# Designing a minibinder against a DUF4143 domain-containing protein

A phenylalanine stands out on the target's first helix, offering a flat, oily ring to anything that lies across it. The target is a DUF4143 domain-containing protein, possibly just one domain of it, and the site combines such hydrophobic surface with a glutamine-bearing loop and a few charges. The binder is a helical miniprotein of 71 residues.

Target sequence: MSCQLIIYTTRFLSQPLGNQLENIVYLELLRRGYQVTIGDYEGSEIDFVARKGGEVVYYQVTQRLPDNSTRETDNLRYIPDGYKKVVLTLNMFDAGSVDGIEIKYVVDWMLEA

Starting binder: SDLEQFRRILERVASSKAPDSTKEAIILLLINKFADEDPSDLIKELEKARGKTNSPRLQRFAEMLIEALQA

Structure prediction before any mutation:
Amino acid sequence: MSCQLIIYTTRFLSQPLGNQLENIVYLELLRRGYQVTIGDYEGSEIDFVARKGGEVVYYQVTQRLPDNSTRETDNLRYIPDGYKKVVLTLNMFDAGSVDGIEIKYVVDWMLEA
Amino acid sequence: SDLEQFRRILERVASSKAPDSTKEAIILLLINKFADEDPSDLIKELEKARGKTNSPRLQRFAEMLIEALQA
Repeated sequence: MSCQLIIYTTRFLSQPLGNQLENIVYLELLRRGYQVTIGDYEGSEIDFVARKGGEVVYYQVTQRLPDNSTRETDNLRYIPDGYKKVVLTLNMFDAGSVDGIEIKYVVDWMLEA
Repeated sequence: SDLEQFRRILERVASSKAPDSTKEAIILLLINKFADEDPSDLIKELEKARGKTNSPRLQRFAEMLIEALQA
């Protein structure tokens, strides 16, 4: 096995899971043909705003929804428009819907394309 | 169990029509998510998945991961 291959695999596998998840979602949105704005939308902390044609979708990305916080859904809930709002989670037990916000297991979302 | 979840997702990936790059991304997430599992168990499931795909790209990717887990 080459040293370059070992170094590449080791660095990727040692990356914090949350950073890896965000990077993979970003790249998947680009693959789907969206233009993506990162980290902010009109003063709100939004992980991604994905735009394609007239379609706009807001994404928050998390490993799981913590029991003691609604931050991920609150950041989306208070955006005052009718565009689709999605939380992508790596915990399949989080999946569902809260106040019109779709919460999707990220693996299911990735495999839908 | 975590190992059973790993196996089930690999099976879903194998039967999916998603691009190889999407499949690779999912597999990397799984390896990182289940990093506390015994590497020999993860390797066994990766070898099964390698044998079921006819994609040379995914076969090579699985080989790379197996070698990394053995290190």

Every structure and outcome here is a model's prediction, untested by experiment.

At the start, the binder's second helix makes most of the contacts, running from the target's Glu28 and Arg31, past Ile24, to Phe12 and Gln20. Its first and fourth helices touch the target on either side. Each candidate carries replacements in the binder and is compared with the parent, the best design so far.

1. Serine 16 to tryptophan, threonine 22 to glutamine and alanine 25 to phenylalanine give a much lower predicted affinity. The new rings find partners: Trp16 meets the target's Met110 and Leu111, and Phe25 its Tyr8, Ile24 and Leu27. But Gln22 lacks threonine's hydrogen bond to the target's Arg31, and the binder's Ile26, Leu29 and Ile31 each lose a contact. The added bulk may keep the second helix from seating closely.

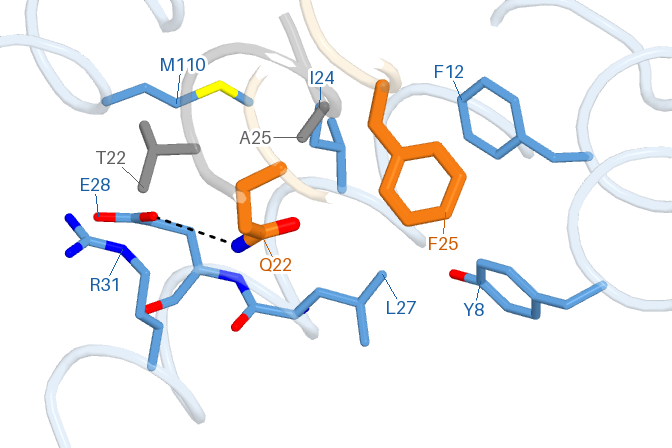
Threonine 22 to glutamine and alanine 25 to phenylalanine near the target's Tyr8, Ile24, Glu28 and Arg31, with old side chains gray, new ones orange and target residues blue. In every panel, a dashed line is a polar contact in that particular model; the discussion ignores those that don't recur across predictions.

2. With threonine 22 to tyrosine and asparagine 32 to glutamate, computed binding drops sharply. The model cannot place this binder with confidence. In the parent, Thr22 hydrogen-bonds to the target's Glu28 and Arg31, and Asn32 to its Gln20 and Gln15 backbone. Tyrosine is far bulkier than threonine, and glutamate cannot donate hydrogen bonds as asparagine does, so either could be responsible.

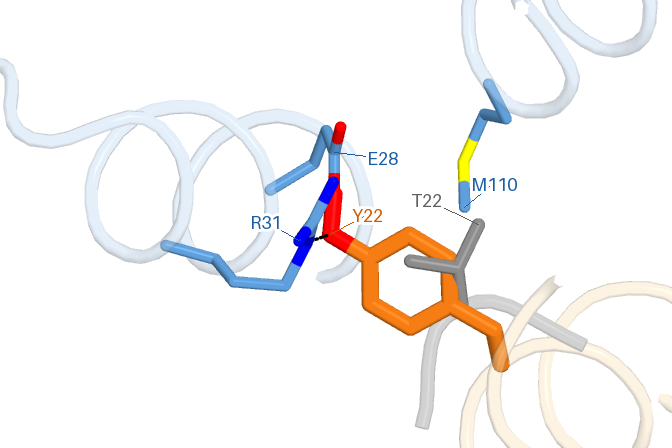
Threonine 22 to tyrosine, with the target's Glu28, Arg31 and Met110.

3. Alanine 25 to glycine and leucine 30 to methionine are predicted to strengthen binding, and this candidate becomes the parent. Ala25 rests on the target's Ile24, whereas Gly25 only grazes Ile24 and Met110. Met30 brushes the target's Leu90, Tyr105 and Val107, where leucine has no lasting contact, and the binder's Asn32 now also packs against Gln20. Removing a methyl group may let the helix settle closer, though methionine's flexible reach could matter too.

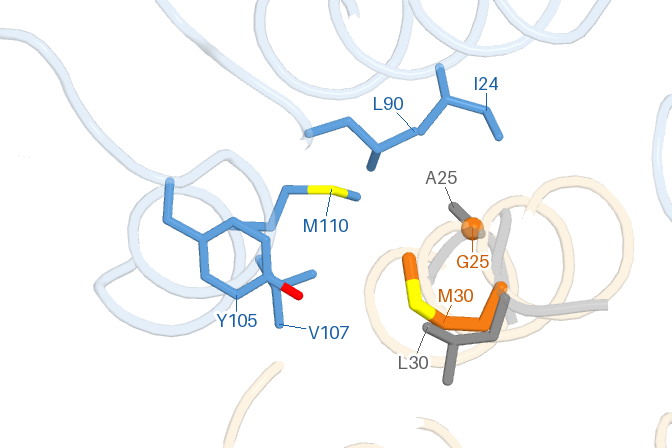
Alanine 25 to glycine and leucine 30 to methionine, with the target's Ile24, Leu90, Tyr105, Val107 and Met110.

4. The candidate with alanine 18 to lysine and isoleucine 26 to aspartate is predicted to bind far more weakly. It adopts a different pose, in which neither new residue holds the target. Ala18 merely skims the target's Leu111, but Ile26 nestles among Val107, Met110 and Leu111. Burying a carboxylate in that patch would strip away its water with no compensating partner, making aspartate the likelier cause.

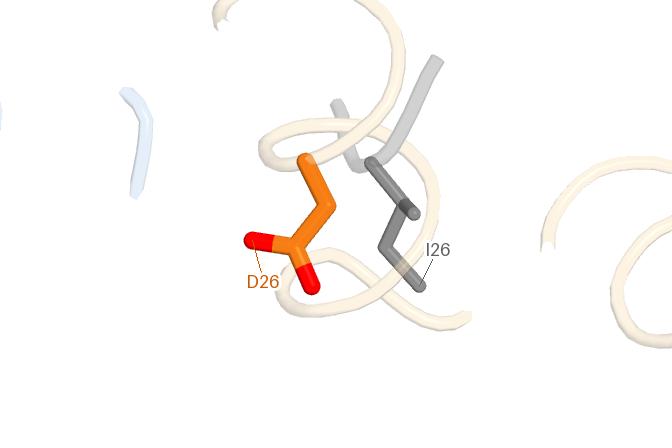
Isoleucine 26 to aspartate, with the old binder laid onto the new pose and no target residue near enough to draw.

5. Leucine 28 to serine, isoleucine 31 to leucine and asparagine 32 to arginine leave predicted affinity about the same, so the parent stays. Ser28 still touches the target's Phe12, while Leu31 gives up isoleucine's contact with Leu13. Arg32 hydrogen-bonds to the target's backbone at both Leu13 and Gln15 and lies along Leu13, Leu17 and Gln20. A long donor seems able to stand in for asparagine, although gains and losses may be cancelling.

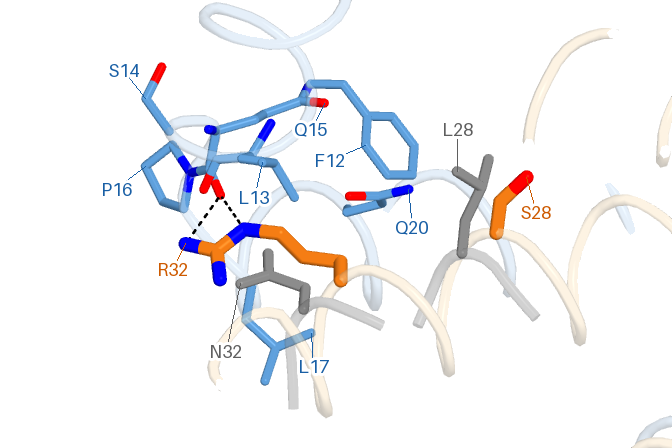
Asparagine 32 to arginine and leucine 28 to serine, with the target's Phe12, Leu13, Gln15, Leu17 and Gln20.

6. Computed binding goes down with proline 19 to glutamate and glutamate 24 to arginine. The binder's Glu19 lies against the target's Arg31, as proline does, without forming a salt bridge, and position 24 makes no lasting contact either way. Farther off, the binder's Lys33 loses the target's Leu17. These contacts explain little; losing proline's stiffening of the loop is one possibility.

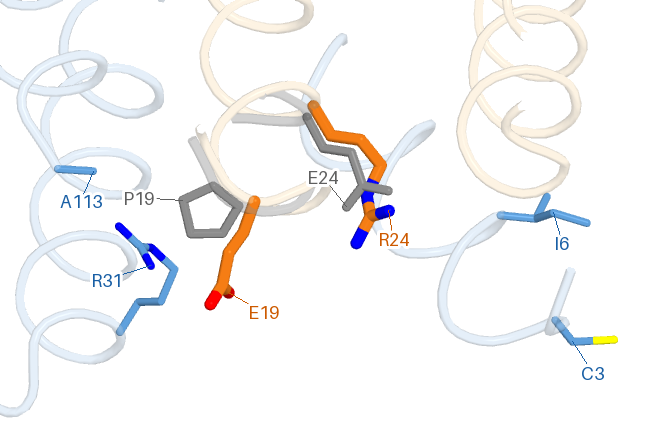
Proline 19 to glutamate and glutamate 24 to arginine, with the target's Cys3, Ile6, Arg31 and Ala113.

7. Leucine 28 to serine, arginine 50 to lysine and alanine 71 to glutamine raise predicted affinity, making this the new parent. Ser28 keeps the contact with the target's Phe12 and hydrogen-bonds to Gln20 through both side chain and backbone. Gln71 reaches the target's Met1, position 50 stays off the interface, and the binder's Ile31 loses Leu13. The new hydrogen bonds are an attractive explanation, but the same serine in candidate 5, in different company, brings no net gain.

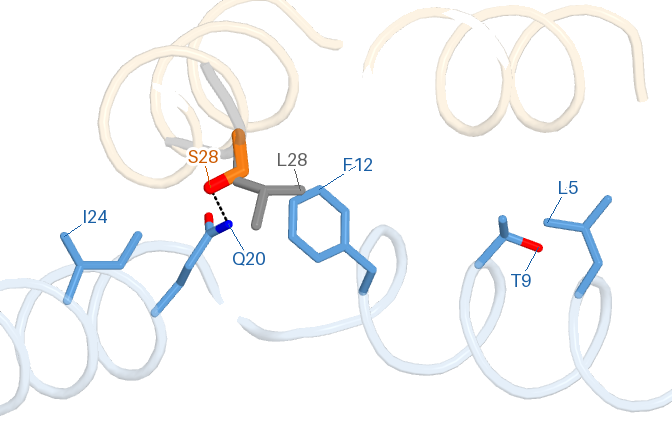
Leucine 28 to serine, with the target's Thr9, Phe12, Gln20 and Ile24.

8. After isoleucine 26 to alanine, serine 28 to tyrosine and glutamate 67 to threonine, predicted affinity is much lower. Ala26 retains the target's Met110 but cannot reach Val107 or Leu111. Tyr28 spreads over the target's Ile7, Phe12, Gln20 and Ile24, yet the backbone hydrogen bond to Gln20 disappears, as does the binder's Asn32 bond to Gln15. Thr67 loses a faint contact with the target's Leu5. Underfilling one spot while crowding another probably unsettles the helix.

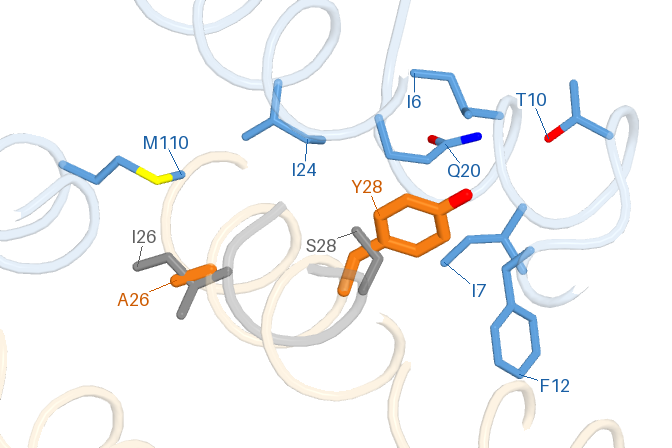
Serine 28 to tyrosine and isoleucine 26 to alanine, with the target's Ile7, Phe12, Gln20, Ile24 and Met110.

9. Alanine 18 to phenylalanine, isoleucine 26 to glutamine and alanine 68 to tyrosine make the candidate far less likely to bind, by the model. No reliable placement emerges. Glutamine puts a polar amide where isoleucine meets the target's Val107, Met110 and Leu111. The rings may also be too large where the alanines sit beside the target's Leu111 and Thr9.

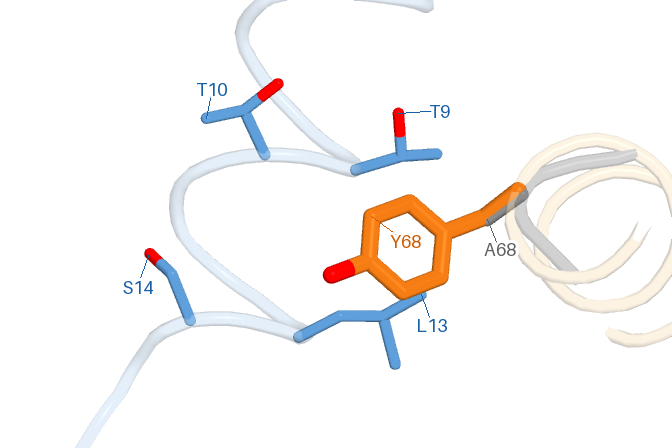
Alanine 68 to tyrosine, laid onto the earlier design's pose, with the target's Thr9, Thr10, Leu13 and Ser14.

10. Combining alanine 18 to methionine, isoleucine 26 to glutamine and phenylalanine 61 to valine is predicted to weaken binding greatly. Again the pose is uncertain. Valine is probably too short to reproduce the binder's Phe61 contact with the target's Phe12. Still, aspartate, alanine and glutamine at position 26 all accompany steep losses, which suggests that this spot needs a substantial hydrophobic side chain.

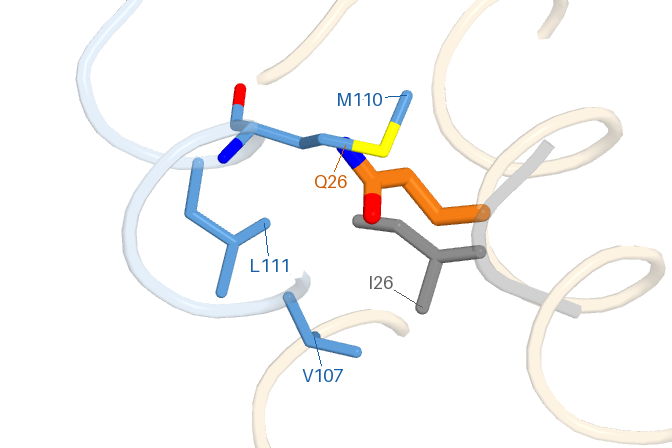
Isoleucine 26 to glutamine, with the target's Val107, Met110 and Leu111.

11. Threonine 22 to tyrosine and leucine 29 to glycine send computed binding far down. The model finds no pose it trusts. Glycine removes the side chain that packs against the target's Gln20, Leu21 and Ile24, and it also makes a helix less stable. Tyr22 recurs from candidate 2, hinting that a ring suits the space by the target's Glu28 and Arg31 poorly, though it is never tested alone.

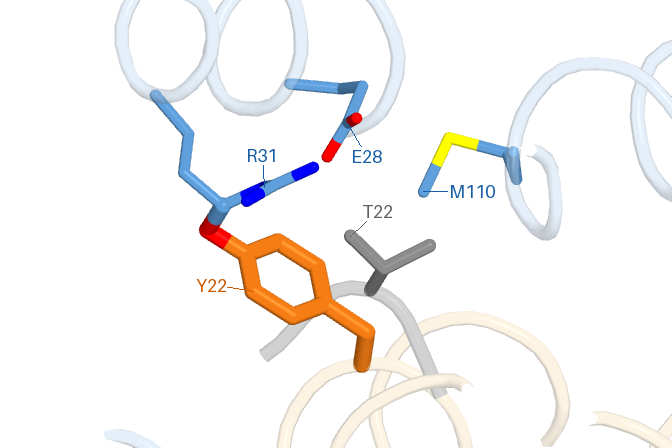
Threonine 22 to tyrosine beside the target's Glu28, Arg31 and Met110.

12. With glycine 25 to isoleucine and asparagine 32 to proline, the candidate is predicted to bind much more weakly. Ile25 packs against the target's Ile24 and Met110, but the binder shifts and Pro32 loses asparagine's hold on Gln15, Leu17 and Gln20. The binder's Ser28 and Lys33 also lose hydrogen bonds. Proline donates no hydrogen bond and disrupts helices, while isoleucine may prop the helix away from the target.

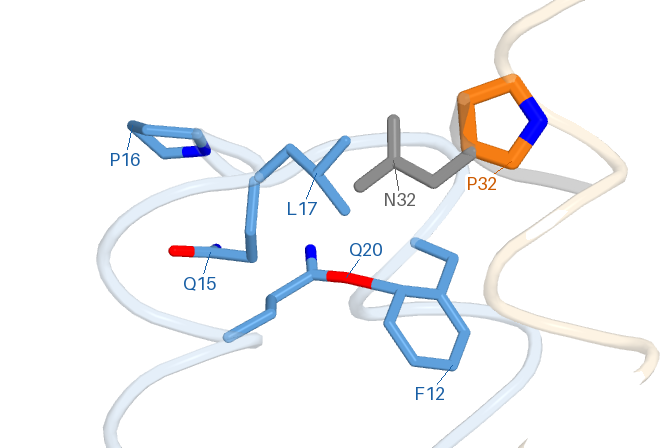
Asparagine 32 to proline, with the target's Phe12, Gln15, Leu17 and Gln20.

13. Predicted affinity falls steeply with serine 28 to asparagine, leucine 29 to phenylalanine and phenylalanine 61 to tyrosine. Phe29 extends leucine's contacts to the target's Leu17 and Leu90, but the pose shifts and neither Asn28 nor Tyr61 stays on the target. The binder's Ile26 loses Val107, and its Asn32 loses the bond to Gln15. The larger ring at 29 may act as a wedge, gaining contacts at its neighbours' expense.

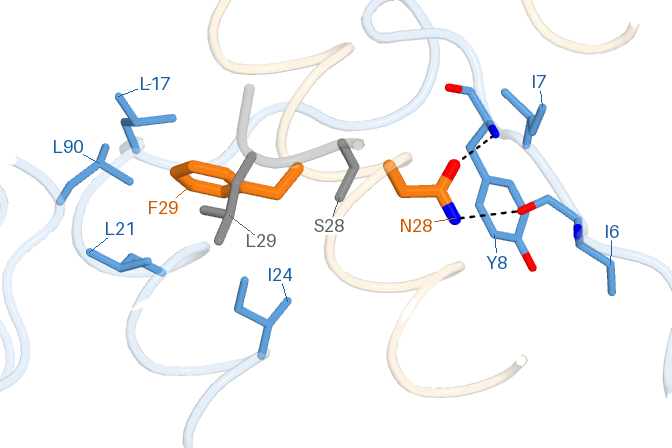
Leucine 29 to phenylalanine and serine 28 to asparagine, with the target's Leu17, Leu21, Ile24 and Leu90.

14. Serine 21 to lysine and asparagine 32 to tyrosine are predicted to weaken binding. Lys21 leans on the target's Arg31, bringing like charges together. Tyr32 covers the target's Phe12, Leu13, Gln15, Leu17 and Gln20 but makes none of asparagine's hydrogen bonds. The binder shifts, and its Ser28 backbone loses the bond to Gln20. Given the tolerated arginine in candidate 5, position 32 seems to need a bond to the target's backbone more than it needs smallness.

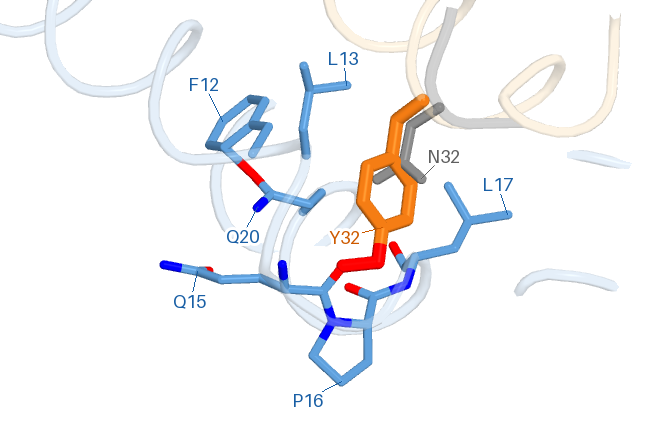
Asparagine 32 to tyrosine, with the target's Phe12, Leu13, Gln15, Leu17 and Gln20.

15. The candidate with leucine 29 to serine, lysine 33 to isoleucine and methionine 64 to alanine has lower predicted affinity. Ser29 keeps only the target's Ile24. Ile33 touches Leu17 and Ile24 but cannot make lysine's hydrogen bond to the target's Leu90 backbone, and Ala64 lets go of Leu5, Tyr8 and Thr9. The pose shifts, plausibly because the second and fourth helices both lose packing.

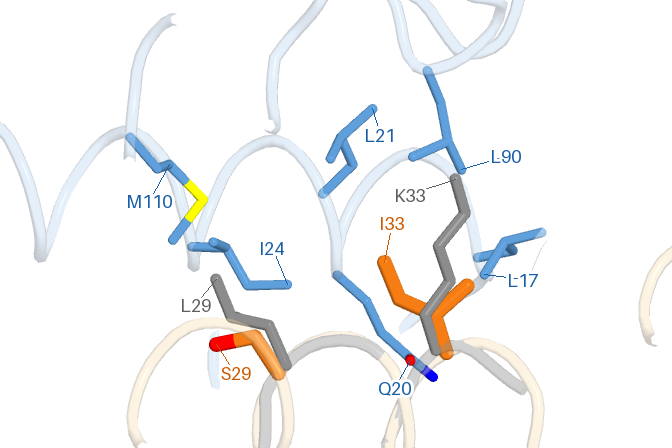
Leucine 29 to serine and lysine 33 to isoleucine, with the old binder laid onto the new pose, near the target's Leu17, Leu21, Ile24 and Leu90.

16. Serine 28 to aspartate, leucine 29 to tyrosine and methionine 64 to phenylalanine lower computed binding greatly. Tyr29 reaches the target's Leu90 and hydrogen-bonds to its Gln63, but the binder shifts, leaving Asp28 and Phe64 without lasting contacts. As in candidate 13, the binder's Ile26 loses Val107 and its Asn32 loses the Gln15 bond, consistent with a ring at 29 displacing the helix.

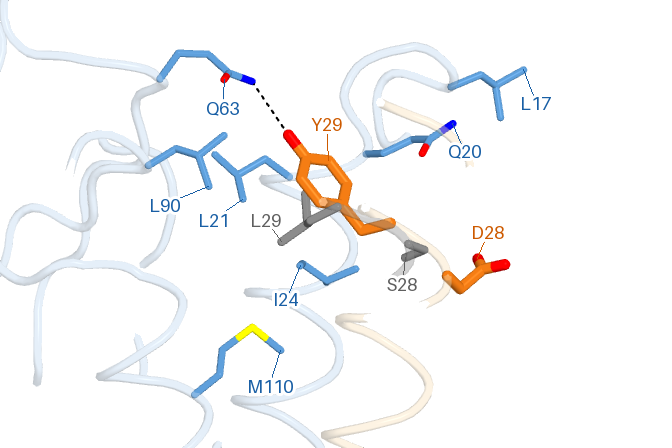
Leucine 29 to tyrosine and serine 28 to aspartate, with the target's Gln20, Leu21, Ile24, Gln63 and Leu90.

17. Phenylalanine 61 to tyrosine and glutamate 67 to tyrosine leave computed binding essentially unchanged, and the parent is kept. Tyr61 has a looser contact with the target's Phe12, while Tyr67 finds Met1 and Ile6 at the edge of the site. The two effects may offset each other. The result also suggests that Tyr61 alone does not account for the drop in candidate 13.

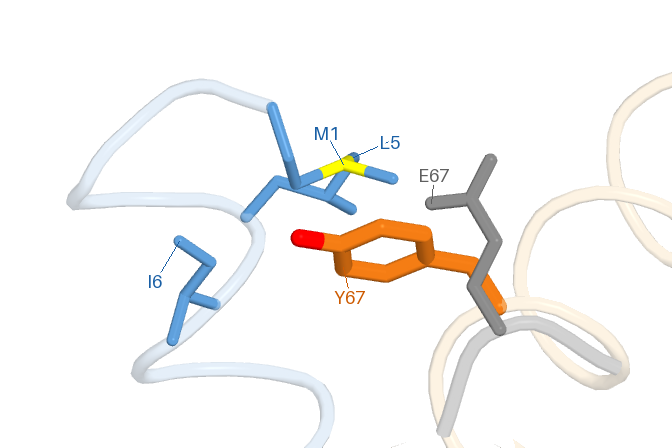
Glutamate 67 to tyrosine, with the target's Met1, Leu5 and Ile6.

18. Leucine 29 to tyrosine and leucine 65 to valine make binding much less likely, by the model. Tyr29 again reaches the target's Gln63 and Leu90, and again the pose shifts. The shorter Val65 leaves the target's Phe12 and just brushes Leu5. Ser28 is retained this time but loses its backbone bond to the target's Gln20, strengthening the suspicion that a ring at 29 is itself disruptive.

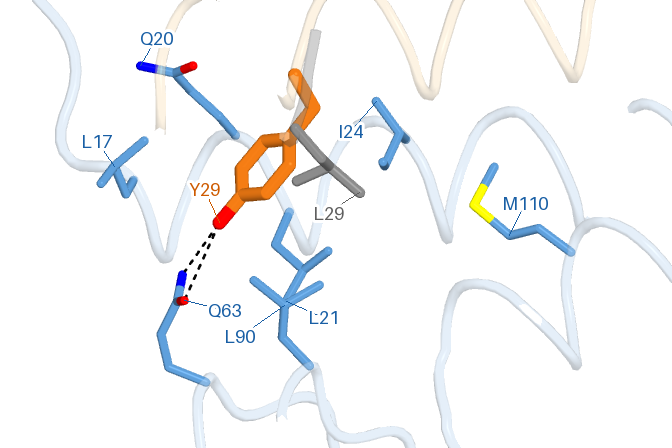
Leucine 29 to tyrosine, with the target's Leu17, Gln20, Ile24, Gln63 and Leu90.

19. With arginine 12 to methionine, lysine 33 to glutamate and phenylalanine 61 to histidine, predicted affinity is lower. Met12 keeps the target's Leu111 but forfeits the salt bridge to Asp108. Glu33 cannot donate lysine's hydrogen bond to the target's Leu90 backbone, and His61 trades Phe12 for Tyr8. Each loss could contribute.

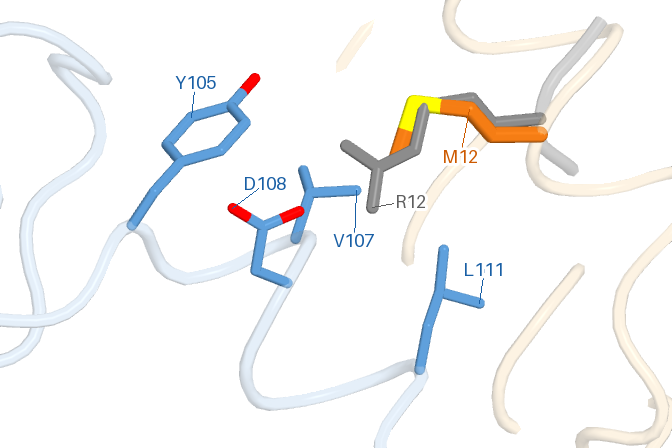
Arginine 12 to methionine, with the target's Tyr105, Val107, Asp108 and Leu111.

The best design overall is candidate 7, which has a confidently modelled interface and a higher predicted affinity than the start. It carries alanine 25 to glycine, leucine 28 to serine, leucine 30 to methionine, arginine 50 to lysine and alanine 71 to glutamine.

Final binder: SDLEQFRRILERVASSKAPDSTKEGIISLMINKFADEDPSDLIKELEKAKGKTNSPRLQRFAEMLIEALQQ

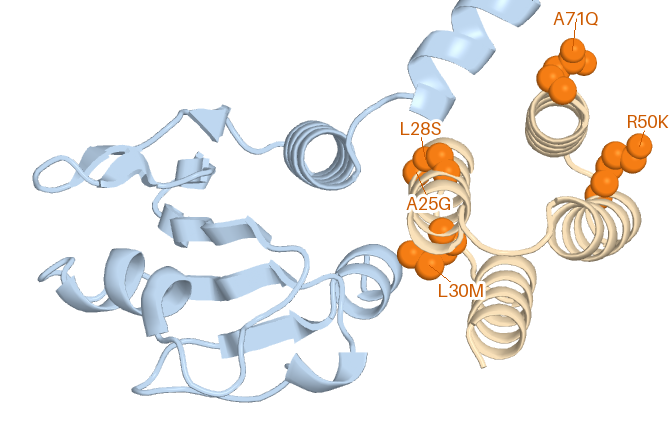
The final complex, with the target pale blue, the binder pale orange and side chains that differ from the start as orange spheres.

Because replacements always come in groups, the preferences at single positions are inferences. The predictions favor a closely seated second helix with medium-sized aliphatic anchors: Ile26 against the target's Val107, Met110 and Leu111, and Leu29 against its Gln20, Leu21 and Ile24. They favor small residues nearby, with glycine at 25 and serine at 28, where it can hydrogen-bond to the target's Gln20.

Around that core, the predictions favor Thr22 for the target's Glu28 and Arg31, a donor such as asparagine or arginine at 32 for its Gln15 backbone, Lys33 for its Leu90 backbone and Arg12 for its Asp108. On the binder's fourth helix, hydrophobic Phe61 and Leu65 cover the target's Phe12, while Met64 rests on its Leu5, Tyr8 and Thr9.

The predictions disfavor polar or undersized residues at 26 and 29, rings at 22, 25, 28 and 29, and proline, glutamate or tyrosine at 32. On this target, a larger side chain often gains contacts of its own while the rest of the helix loses its fit.